Sequence variants of an antibody Fv against a Sphingobium integrase DNA-binding domain-containing protein

The target was an integrase DNA-binding domain-containing protein from Sphingobium.

Target sequence: MPLKELEVRYATKRSKDYKLADGQGLYLLVRPTGSRLWRMKYRFDGEEKLLSFGRYPEVTLAQARLRRAEAKLALARGEDPGPKAAAPIVSFEVAAQA

Starting Fv, numbered sequentially along each chain: VH: QVQLVQSGAEVKKPGASVKVSCKASGYTFTSGFMHWVRQAPGQGLEWMGYIFPGNGDTKYHQNFKDRVTMTRDTSISTAYMELSRLRSDDTAVYYCARYGPPSLQMTAKMYWGQGTTVTVSS VL: DIVMSQSPSSLSASVGDRVTITCKSSQSLYNDFVGVNVLAWYQQKPGKSPKLLIYWASNRESGVPDRFSGSGSGTDFTLTISSLQPEDFATYYCQQRKRGKTFGQGTKLEIK

Predicted complex (target, then binder):
Amino acid sequence: MPLKELEVRYATKRSKDYKLADGQGLYLLVRPTGSRLWRMKYRFDGEEKLLSFGRYPEVTLAQARLRRAEAKLALARGEDPGPKAAAPIVSFEVAAQA
Amino acid sequence: QVQLVQSGAEVKKPGASVKVSCKASGYTFTSGFMHWVRQAPGQGLEWMGYIFPGNGDTKYHQNFKDRVTMTRDTSISTAYMELSRLRSDDTAVYYCARYGPPSLQMTAKMYWGQGTTVTVSS
Amino acid sequence: DIVMSQSPSSLSASVGDRVTITCKSSQSLYNDFVGVNVLAWYQQKPGKSPKLLIYWASNRESGVPDRFSGSGSGTDFTLTISSLQPEDFATYYCQQRKRGKTFGQGTKLEIK
Repeated sequence: MPLKELEVRYATKRSKDYKLADGQGLYLLVRPTGSRLWRMKYRFDGEEKLLSFGRYPEVTLAQARLRRAEAKLALARGEDPGPKAAAPIVSFEVAAQA
Repeated sequence: QVQLVQSGAEVKKPGASVKVSCKASGYTFTSGFMHWVRQAPGQGLEWMGYIFPGNGDTKYHQNFKDRVTMTRDTSISTAYMELSRLRSDDTAVYYCARYGPPSLQMTAKMYWGQGTTVTVSS
Repeated sequence: DIVMSQSPSSLSASVGDRVTITCKSSQSLYNDFVGVNVLAWYQQKPGKSPKLLIYWASNRESGVPDRFSGSGSGTDFTLTISSLQPEDFATYYCQQRKRGKTFGQGTKLEIK
């Protein structure tokens, strides 16, 4: 079910958009132009909504998964993850600023 | 340390507006949501909404949607809540609040301002 | 909106007593995307801002004494204080975090 790095790396364009799911709402959108875009489908306040995490390879599979984890934290707090710019959740410097 | 310092008490007449400020320090102001909660005398807590200071996006509770405006000034790390068309039942303590900075654990602590008393009387 | 009902509205108890406070929501608080019940419990003392005790129905916040516990799922939730201490006399609120954020009306715990 979860994507493997090779599947992401070698995802080639087709005549129409297609998606490669990683689970828990995260997927790679492959555009006919060849662009590979990280997206996350989620629900908030009863609405289905969509996050964009950026373009592969600038955003890696591991980074996209980190962004998903941060979005899930926001949802658990009752906050819409859409507006939030993700801060690294494992950064020691960010934690120390508290 | 995270610190939220609110503006001082206000006395207003019915029909007026009030704007409460909440100055934040000890964290990156634009990285976390600011919530507003009020409490009328002898009553429970009432969530009003939140703002994401990074881009100004807001979410308001339905009961306040047509009278509340939440804004921020990122240059001075300050959030604002403005409530218009005040009524006597808007008399309350108004709090700003946020979760602590990002960490591996799910939210460990919520930080609250000291509260701002708003009294609405004729 | 999700309506939160707490019971009782107030109660009197003695130091050392076991206390149970309940909270019922008008809709399930289980968020199947996150895999938790998005229910929190707060303690508030007069003139003070609220303090988080329990998140996700049963997880105790850091620094909260282990005499506080939360349980329940779906629409029915319970806060239990196993042996009351003098500092526990306060008002307690549940809060749902699934759709907006709404609080229960509160439960005032007073010394007998």

All structures were computed rather than measured, and every effect on binding is a prediction drawn from them.

Candidate 1. Heavy-chain Ser31→Asp was expected to make binding neither stronger nor weaker than that of the starting Fv, the initial reference. This CDR-H1 serine only grazed target Lys84, whereas aspartate formed a backbone hydrogen bond to it. Such a bond needs no acidic side chain, which may explain why the added charge brought no benefit. Serine was retained.

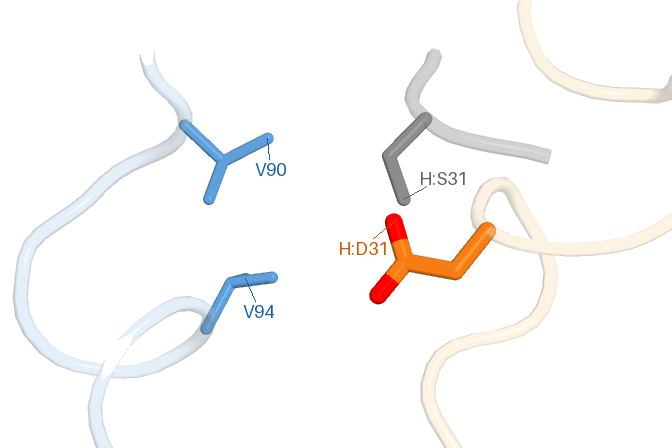
Heavy-chain Ser31→Asp, with the old side chain in gray, the new one in orange, and target Val90 and Val94 in blue. Dashes in these pictures mark polar contacts in a single prediction; only those that persist from model to model count as bonds in the text.

Candidate 2. With heavy-chain Phe52→Ile, predicted binding was diminished. In the reference, this CDR-H2 ring lay against target Pro83 and Lys84, but the variant could not be placed reliably on the target. An aromatic face suits a proline ring and the aliphatic stem of lysine, and β-branched isoleucine probably covered them poorly. The reference was unchanged.

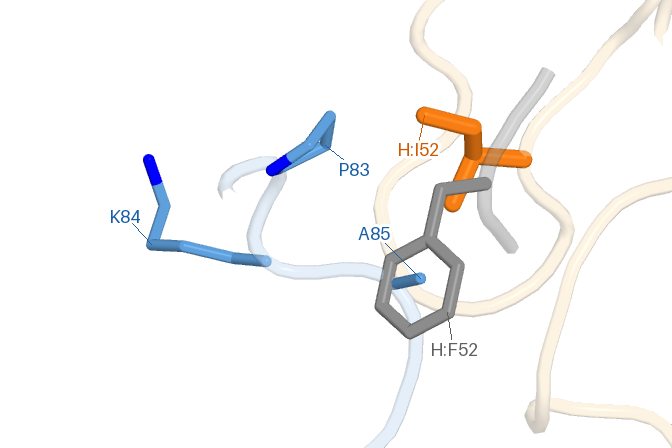
Heavy-chain Phe52→Ile beside target Pro83, Lys84 and Ala85.

Candidate 3. The heavy-chain Phe52→Leu variant was predicted to associate less readily than the reference and was set aside. It too gave no dependable bound arrangement. Since leucine is hydrophobic without being β-branched, the two results suggested that target Pro83 and Lys84 favored the size and flatness of the ring over hydrophobicity alone.

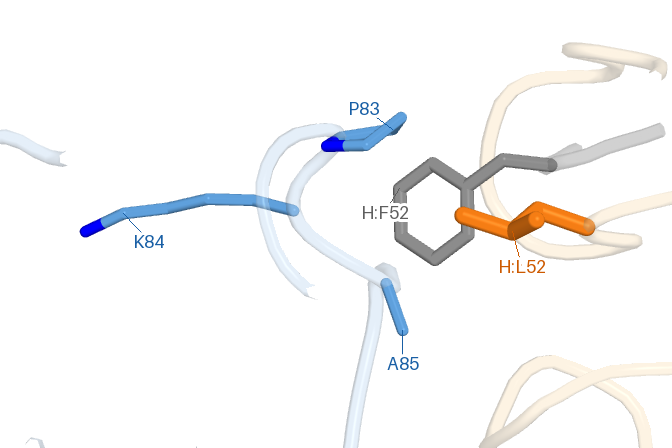
Heavy-chain Phe52→Leu beside target Pro83, Lys84 and Ala85.

Candidate 4. Heavy-chain Asn55→Phe left the computed stability of the complex about the same. Asparagine in CDR-H2 had marginal contact with target Pro83, while phenylalanine rested against Pro83, Ala86 and Ala87. The wider nonpolar contact gave no evident advantage, for reasons the structure did not reveal, and the replacement was not adopted.

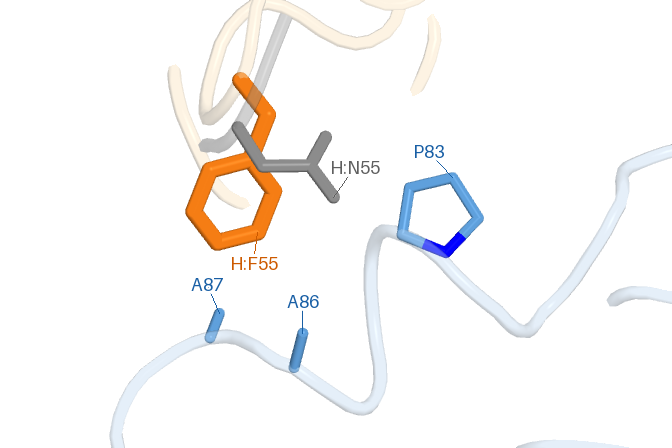
Heavy-chain Asn55→Phe with target Pro83, Ala86 and Ala87.

Candidate 5. The light-chain Val38→Leu variant was predicted to bind far more tightly and became the reference. Both residues packed from CDR-L1 against Ala76 in a target helix, but the longer leucine may have fitted more closely over the small alanine. Light-chain Val34 also gained contact with target Lys72. The improvement came even though heavy-chain Tyr50 lost its contacts with target Glu79 and Asp80, and heavy-chain Asp57 its contact with target Pro83.

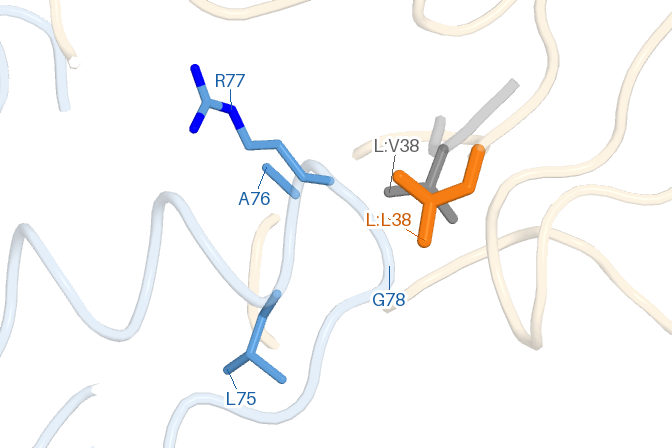
Light-chain Val38→Leu with target Leu75, Ala76, Arg77 and Gly78.

Candidate 6. The light-chain Leu38→Thr variant bound worse in the prediction and was dropped. Threonine, shorter and more polar, scarcely reached target Ala76, consistent with a need for nonpolar reach at this position. Heavy-chain Tyr50 recovered its contacts with target Glu79 and Asp80, but these did not compensate.

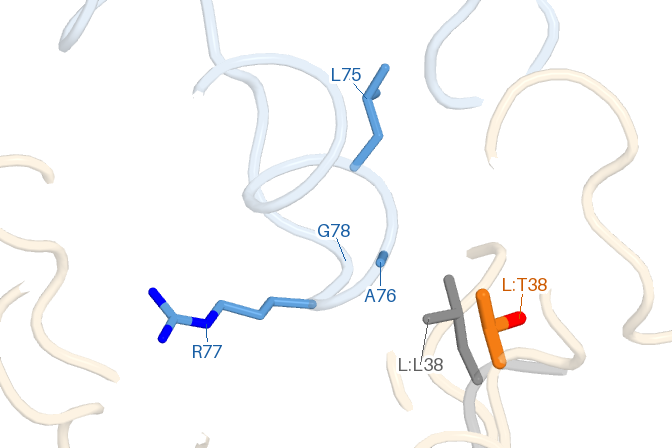
Light-chain Leu38→Thr with target Leu75, Ala76, Arg77 and Gly78.

Candidate 7. There was reason to expect that light-chain Asn31→His would weaken binding. The CDR-L1 asparagine brushed target Leu75, and histidine made similarly faint contact with target Arg43. These peripheral contacts did not explain the loss. Asparagine was kept.

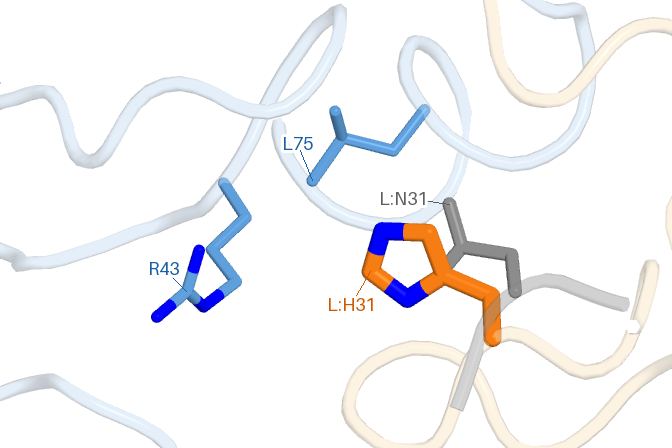
Light-chain Asn31→His with target Arg43 and Leu75.

Candidate 8. With heavy-chain Gly100→Tyr, predicted binding was greatly diminished. The CDR-H3 glycine lay just within reach of target Arg77, and no reliable complex was obtained with tyrosine. The site may have lacked room for a ring, or the loop may have needed a backbone conformation open only to glycine. The replacement was rejected.

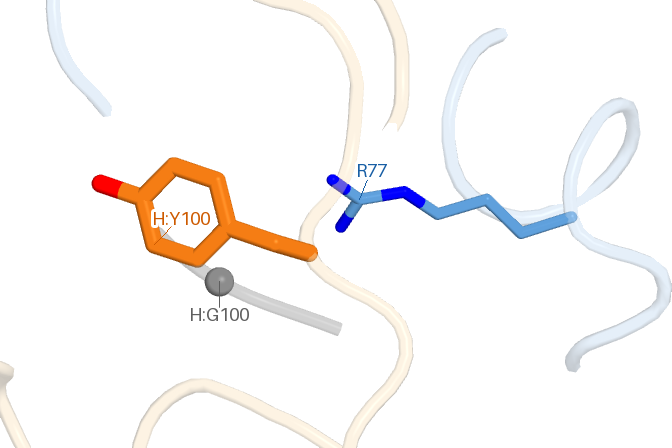
Heavy-chain Gly100→Tyr, laid onto the pose of the reference, with target Arg77.

Candidate 9. The heavy-chain Pro102→Leu variant was predicted to associate about as readily as the reference. Proline in CDR-H3 hardly met target Leu73, whereas leucine packed against Glu70, Leu73 and Arg77. Any gain from this packing may have been offset by the loss of proline's restraint on the loop. Proline was retained.

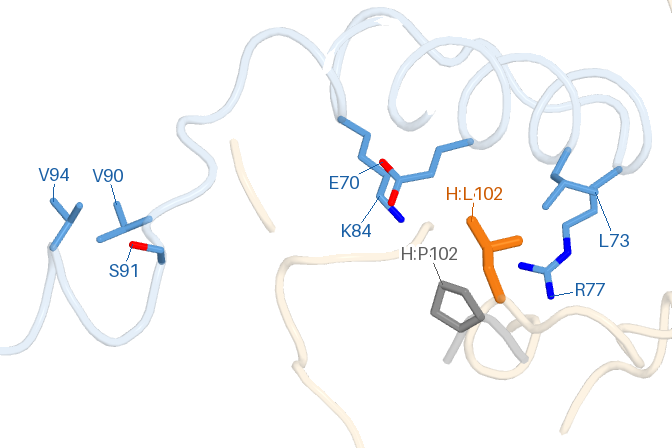
Heavy-chain Pro102→Leu with target residues including Glu70, Leu73 and Arg77.

Candidate 10. Heavy-chain Thr107→Leu/light-chain Arg97→Ser stabilized the modelled complex, and both replacements entered the reference. In CDR-H3, threonine had packed against target Leu73 and made a backbone hydrogen bond to target Arg77; in this model leucine kept only the packing. In CDR-L3, arginine had skimmed target Arg77 and Gly78, and serine lay loosely along Leu75 to Gly78. Heavy-chain Tyr50 regained target Glu79 and Asp80, and heavy-chain Asp57 regained target Pro83. A more hydrophobic partner for Leu73 and less bulk and positive charge beside Arg77 were both plausible causes, but neither replacement was tested alone.

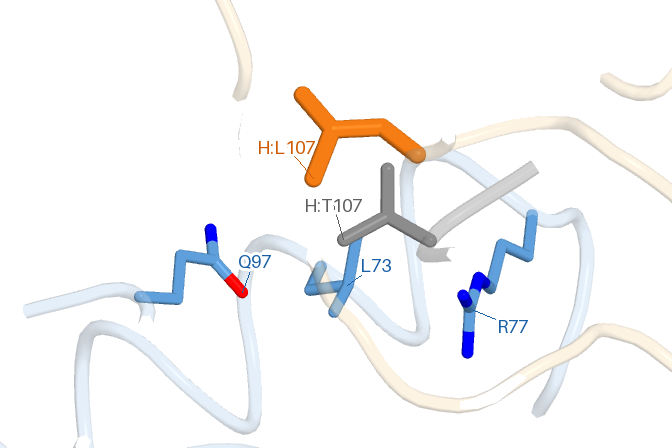
Heavy-chain Thr107→Leu with target Leu73, Arg77 and Gln97.

Candidate 11. The light-chain Trp56→Val variant was predicted to bind less tightly than the reference. The CDR-L2 indole had covered target Ala76, which valine could hardly reach. As at light-chain position 38, the small alanine appeared to need a sizeable nonpolar partner. Tryptophan was kept.

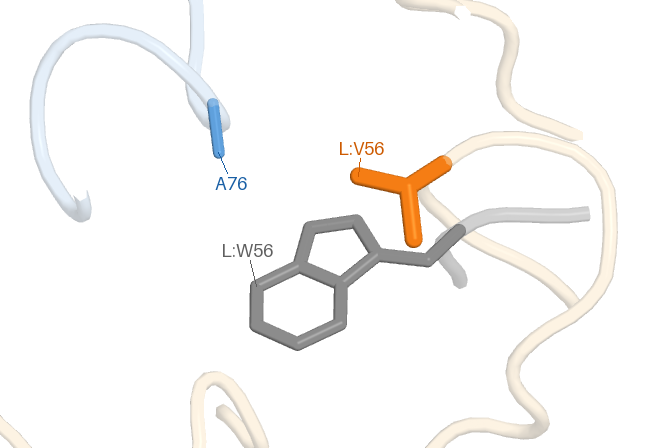
Light-chain Trp56→Val with target Ala76.

Candidate 12. The heavy-chain Phe33→Met/Phe52→Arg variant was computed to bind worse and was discarded. Phe33 in CDR-H1 had contacted target Glu79 and Lys84, while methionine contacted Glu79 and Asp80. Arginine exchanged the packing of Phe52 against target Pro83, Lys84 and Ala87 for hydrogen bonds to the backbone of Asp80 and Gly82. The Fv shifted on the target, and heavy-chain Ser31 and Tyr50 lost their hydrogen bonds to it. The result agreed with a preference for a ring at position 52, although the two effects could not be separated.

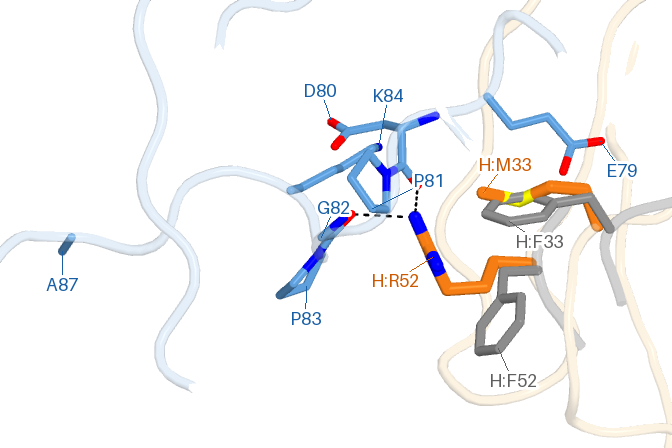
Heavy-chain Phe33→Met/Phe52→Arg with target Glu79 to Lys84 and Ala87.

Candidate 13. Heavy-chain Tyr50→Phe/Pro101→Lys was expected to make binding much weaker. Tyr50 in CDR-H2 had packed against target Glu79 and hydrogen-bonded to the Asp80 backbone, while Pro101 in CDR-H3 lightly touched target Arg77. The variant's placement was too uncertain to assign contacts. Removal of the hydroxyl, a looser loop or a positive charge near Arg77 could each have contributed. Neither replacement was carried forward.

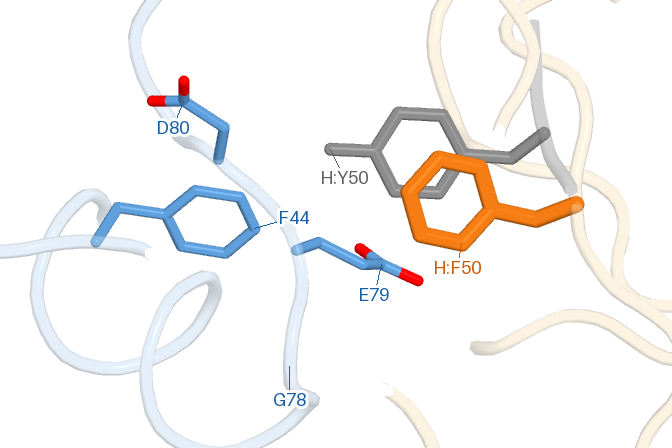
Heavy-chain Tyr50→Phe with target Phe44, Gly78, Glu79 and Asp80.

Candidate 14. With light-chain Val34→Tyr/Leu38→Ile, predicted binding fell sharply. Val34 in CDR-L1 had rested on target Leu75; tyrosine instead packed against Lys72 and Leu73 and hydrogen-bonded to the backbone of Ala69 and Leu73. Isoleucine, like leucine, contacted target Ala76, but light-chain Phe33 lost target Met40. The bulky tyrosine may have displaced the loop, or position 38 may have disfavored β-branching, as valine and threonine had also suggested. The reference was unchanged.

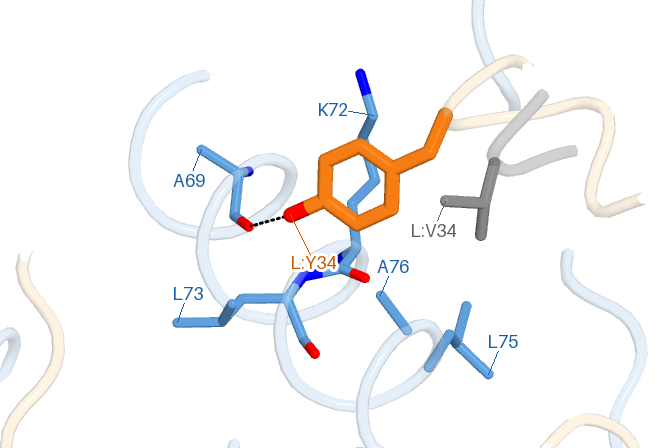
Light-chain Val34→Tyr with target Ala69, Lys72, Leu73, Leu75 and Ala76.

Candidate 15. The heavy-chain Gln105→Gly variant was predicted to associate more readily and became the reference. Neither residue made lasting contact with the target, so direct interactions did not explain the gain. Glycine may have let CDR-H3 adopt its bound shape with less strain.

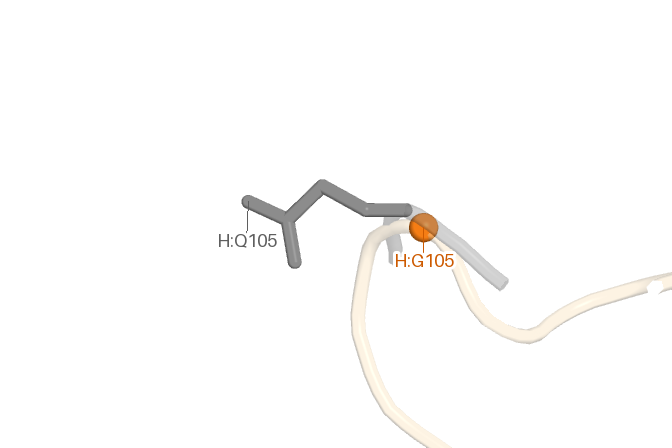
Heavy-chain Gln105→Gly, with no target residue near enough to be drawn.

Candidate 16. Heavy-chain Phe33→Tyr left the modelled complex about as stable as before. Both rings lay against target Glu79, and tyrosine added contact with Lys84 and a hydrogen bond to the Asp80 backbone. That bond may only have repaid the cost of removing water from the hydroxyl. Phenylalanine was retained.

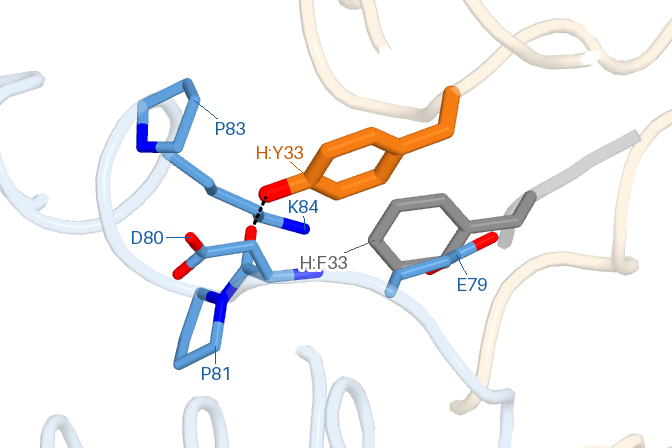
Heavy-chain Phe33→Tyr with target Glu79, Asp80, Pro81, Pro83 and Lys84.

Candidate 17. The light-chain Ser97→Tyr variant was predicted to bind far less tightly than the reference. Serine had only skirted target Leu75 to Gly78, whereas tyrosine packed against Arg77. Light-chain Trp56 gained a hydrogen bond to the target Ala76 backbone, but heavy-chain Tyr99 lost its bond to the Arg77 backbone. The ring probably crowded a site where both chains approached the end of the target helix. Serine was kept.

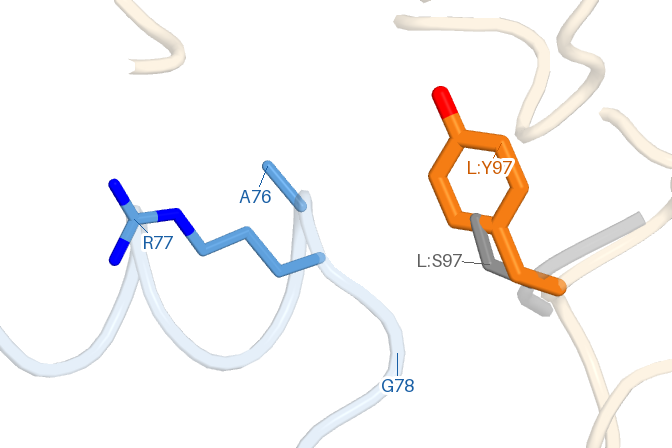
Light-chain Ser97→Tyr with target Ala76, Arg77 and Gly78.

The best design overall was candidate 15, which carried heavy-chain Gln105→Gly/Thr107→Leu and light-chain Val38→Leu/Arg97→Ser. It was predicted to bind far better than the starting Fv, and its interface was modelled with moderate confidence.

Final Fv: VH: QVQLVQSGAEVKKPGASVKVSCKASGYTFTSGFMHWVRQAPGQGLEWMGYIFPGNGDTKYHQNFKDRVTMTRDTSISTAYMELSRLRSDDTAVYYCARYGPPSLGMLAKMYWGQGTTVTVSS VL: DIVMSQSPSSLSASVGDRVTITCKSSQSLYNDFVGVNLLAWYQQKPGKSPKLLIYWASNRESGVPDRFSGSGSGTDFTLTISSLQPEDFATYYCQQSKRGKTFGQGTKLEIK

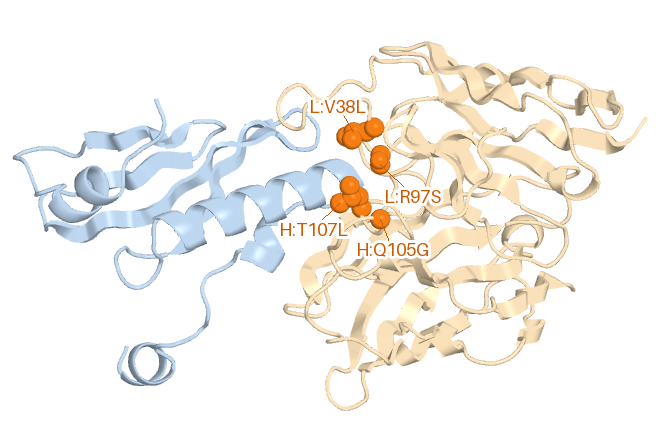
The whole final complex, with the target in pale blue, the Fv in pale orange and the side chains that differ from the start as orange spheres.

The predictions favored a binder that covered the target helix from Lys72 to Arg77 with nonpolar side chains of suitable shape. Target Ala76 was best served by leucine at light-chain 38 and tryptophan at light-chain 56. In the final model, heavy-chain Leu107 met target Leu73, light-chain Val34 met Leu75 and Ala76, and light-chain Phe33 spanned the helix and target Gln24, Met40 and Tyr42. Target Arg77 was held by hydrogen bonds from the CDR-H3 backbone and from heavy-chain Tyr99 and light-chain Lys101. Small residues were preferred beside it, namely glycine at heavy-chain 100 and serine at light-chain 97, and glycine was also favored away from the contact surface at heavy-chain 105.

Beyond that helix, the predictions favored aromatic heavy-chain residues: phenylalanine or tyrosine at 33 against target Glu79, tyrosine at 50 against Glu79 and Asp80, and phenylalanine at 52 against Pro83 and Lys84. Heavy-chain His35 hydrogen-bonded to target Glu79 and heavy-chain Lys59 formed a salt bridge with target Asp45, although neither was varied. The changes to avoid were shorter side chains facing target Ala76, loss of the ring at heavy-chain 52, and new rings beside target Arg77. Added contacts alone were a poor guide, since several candidates gained them with no predicted improvement in binding.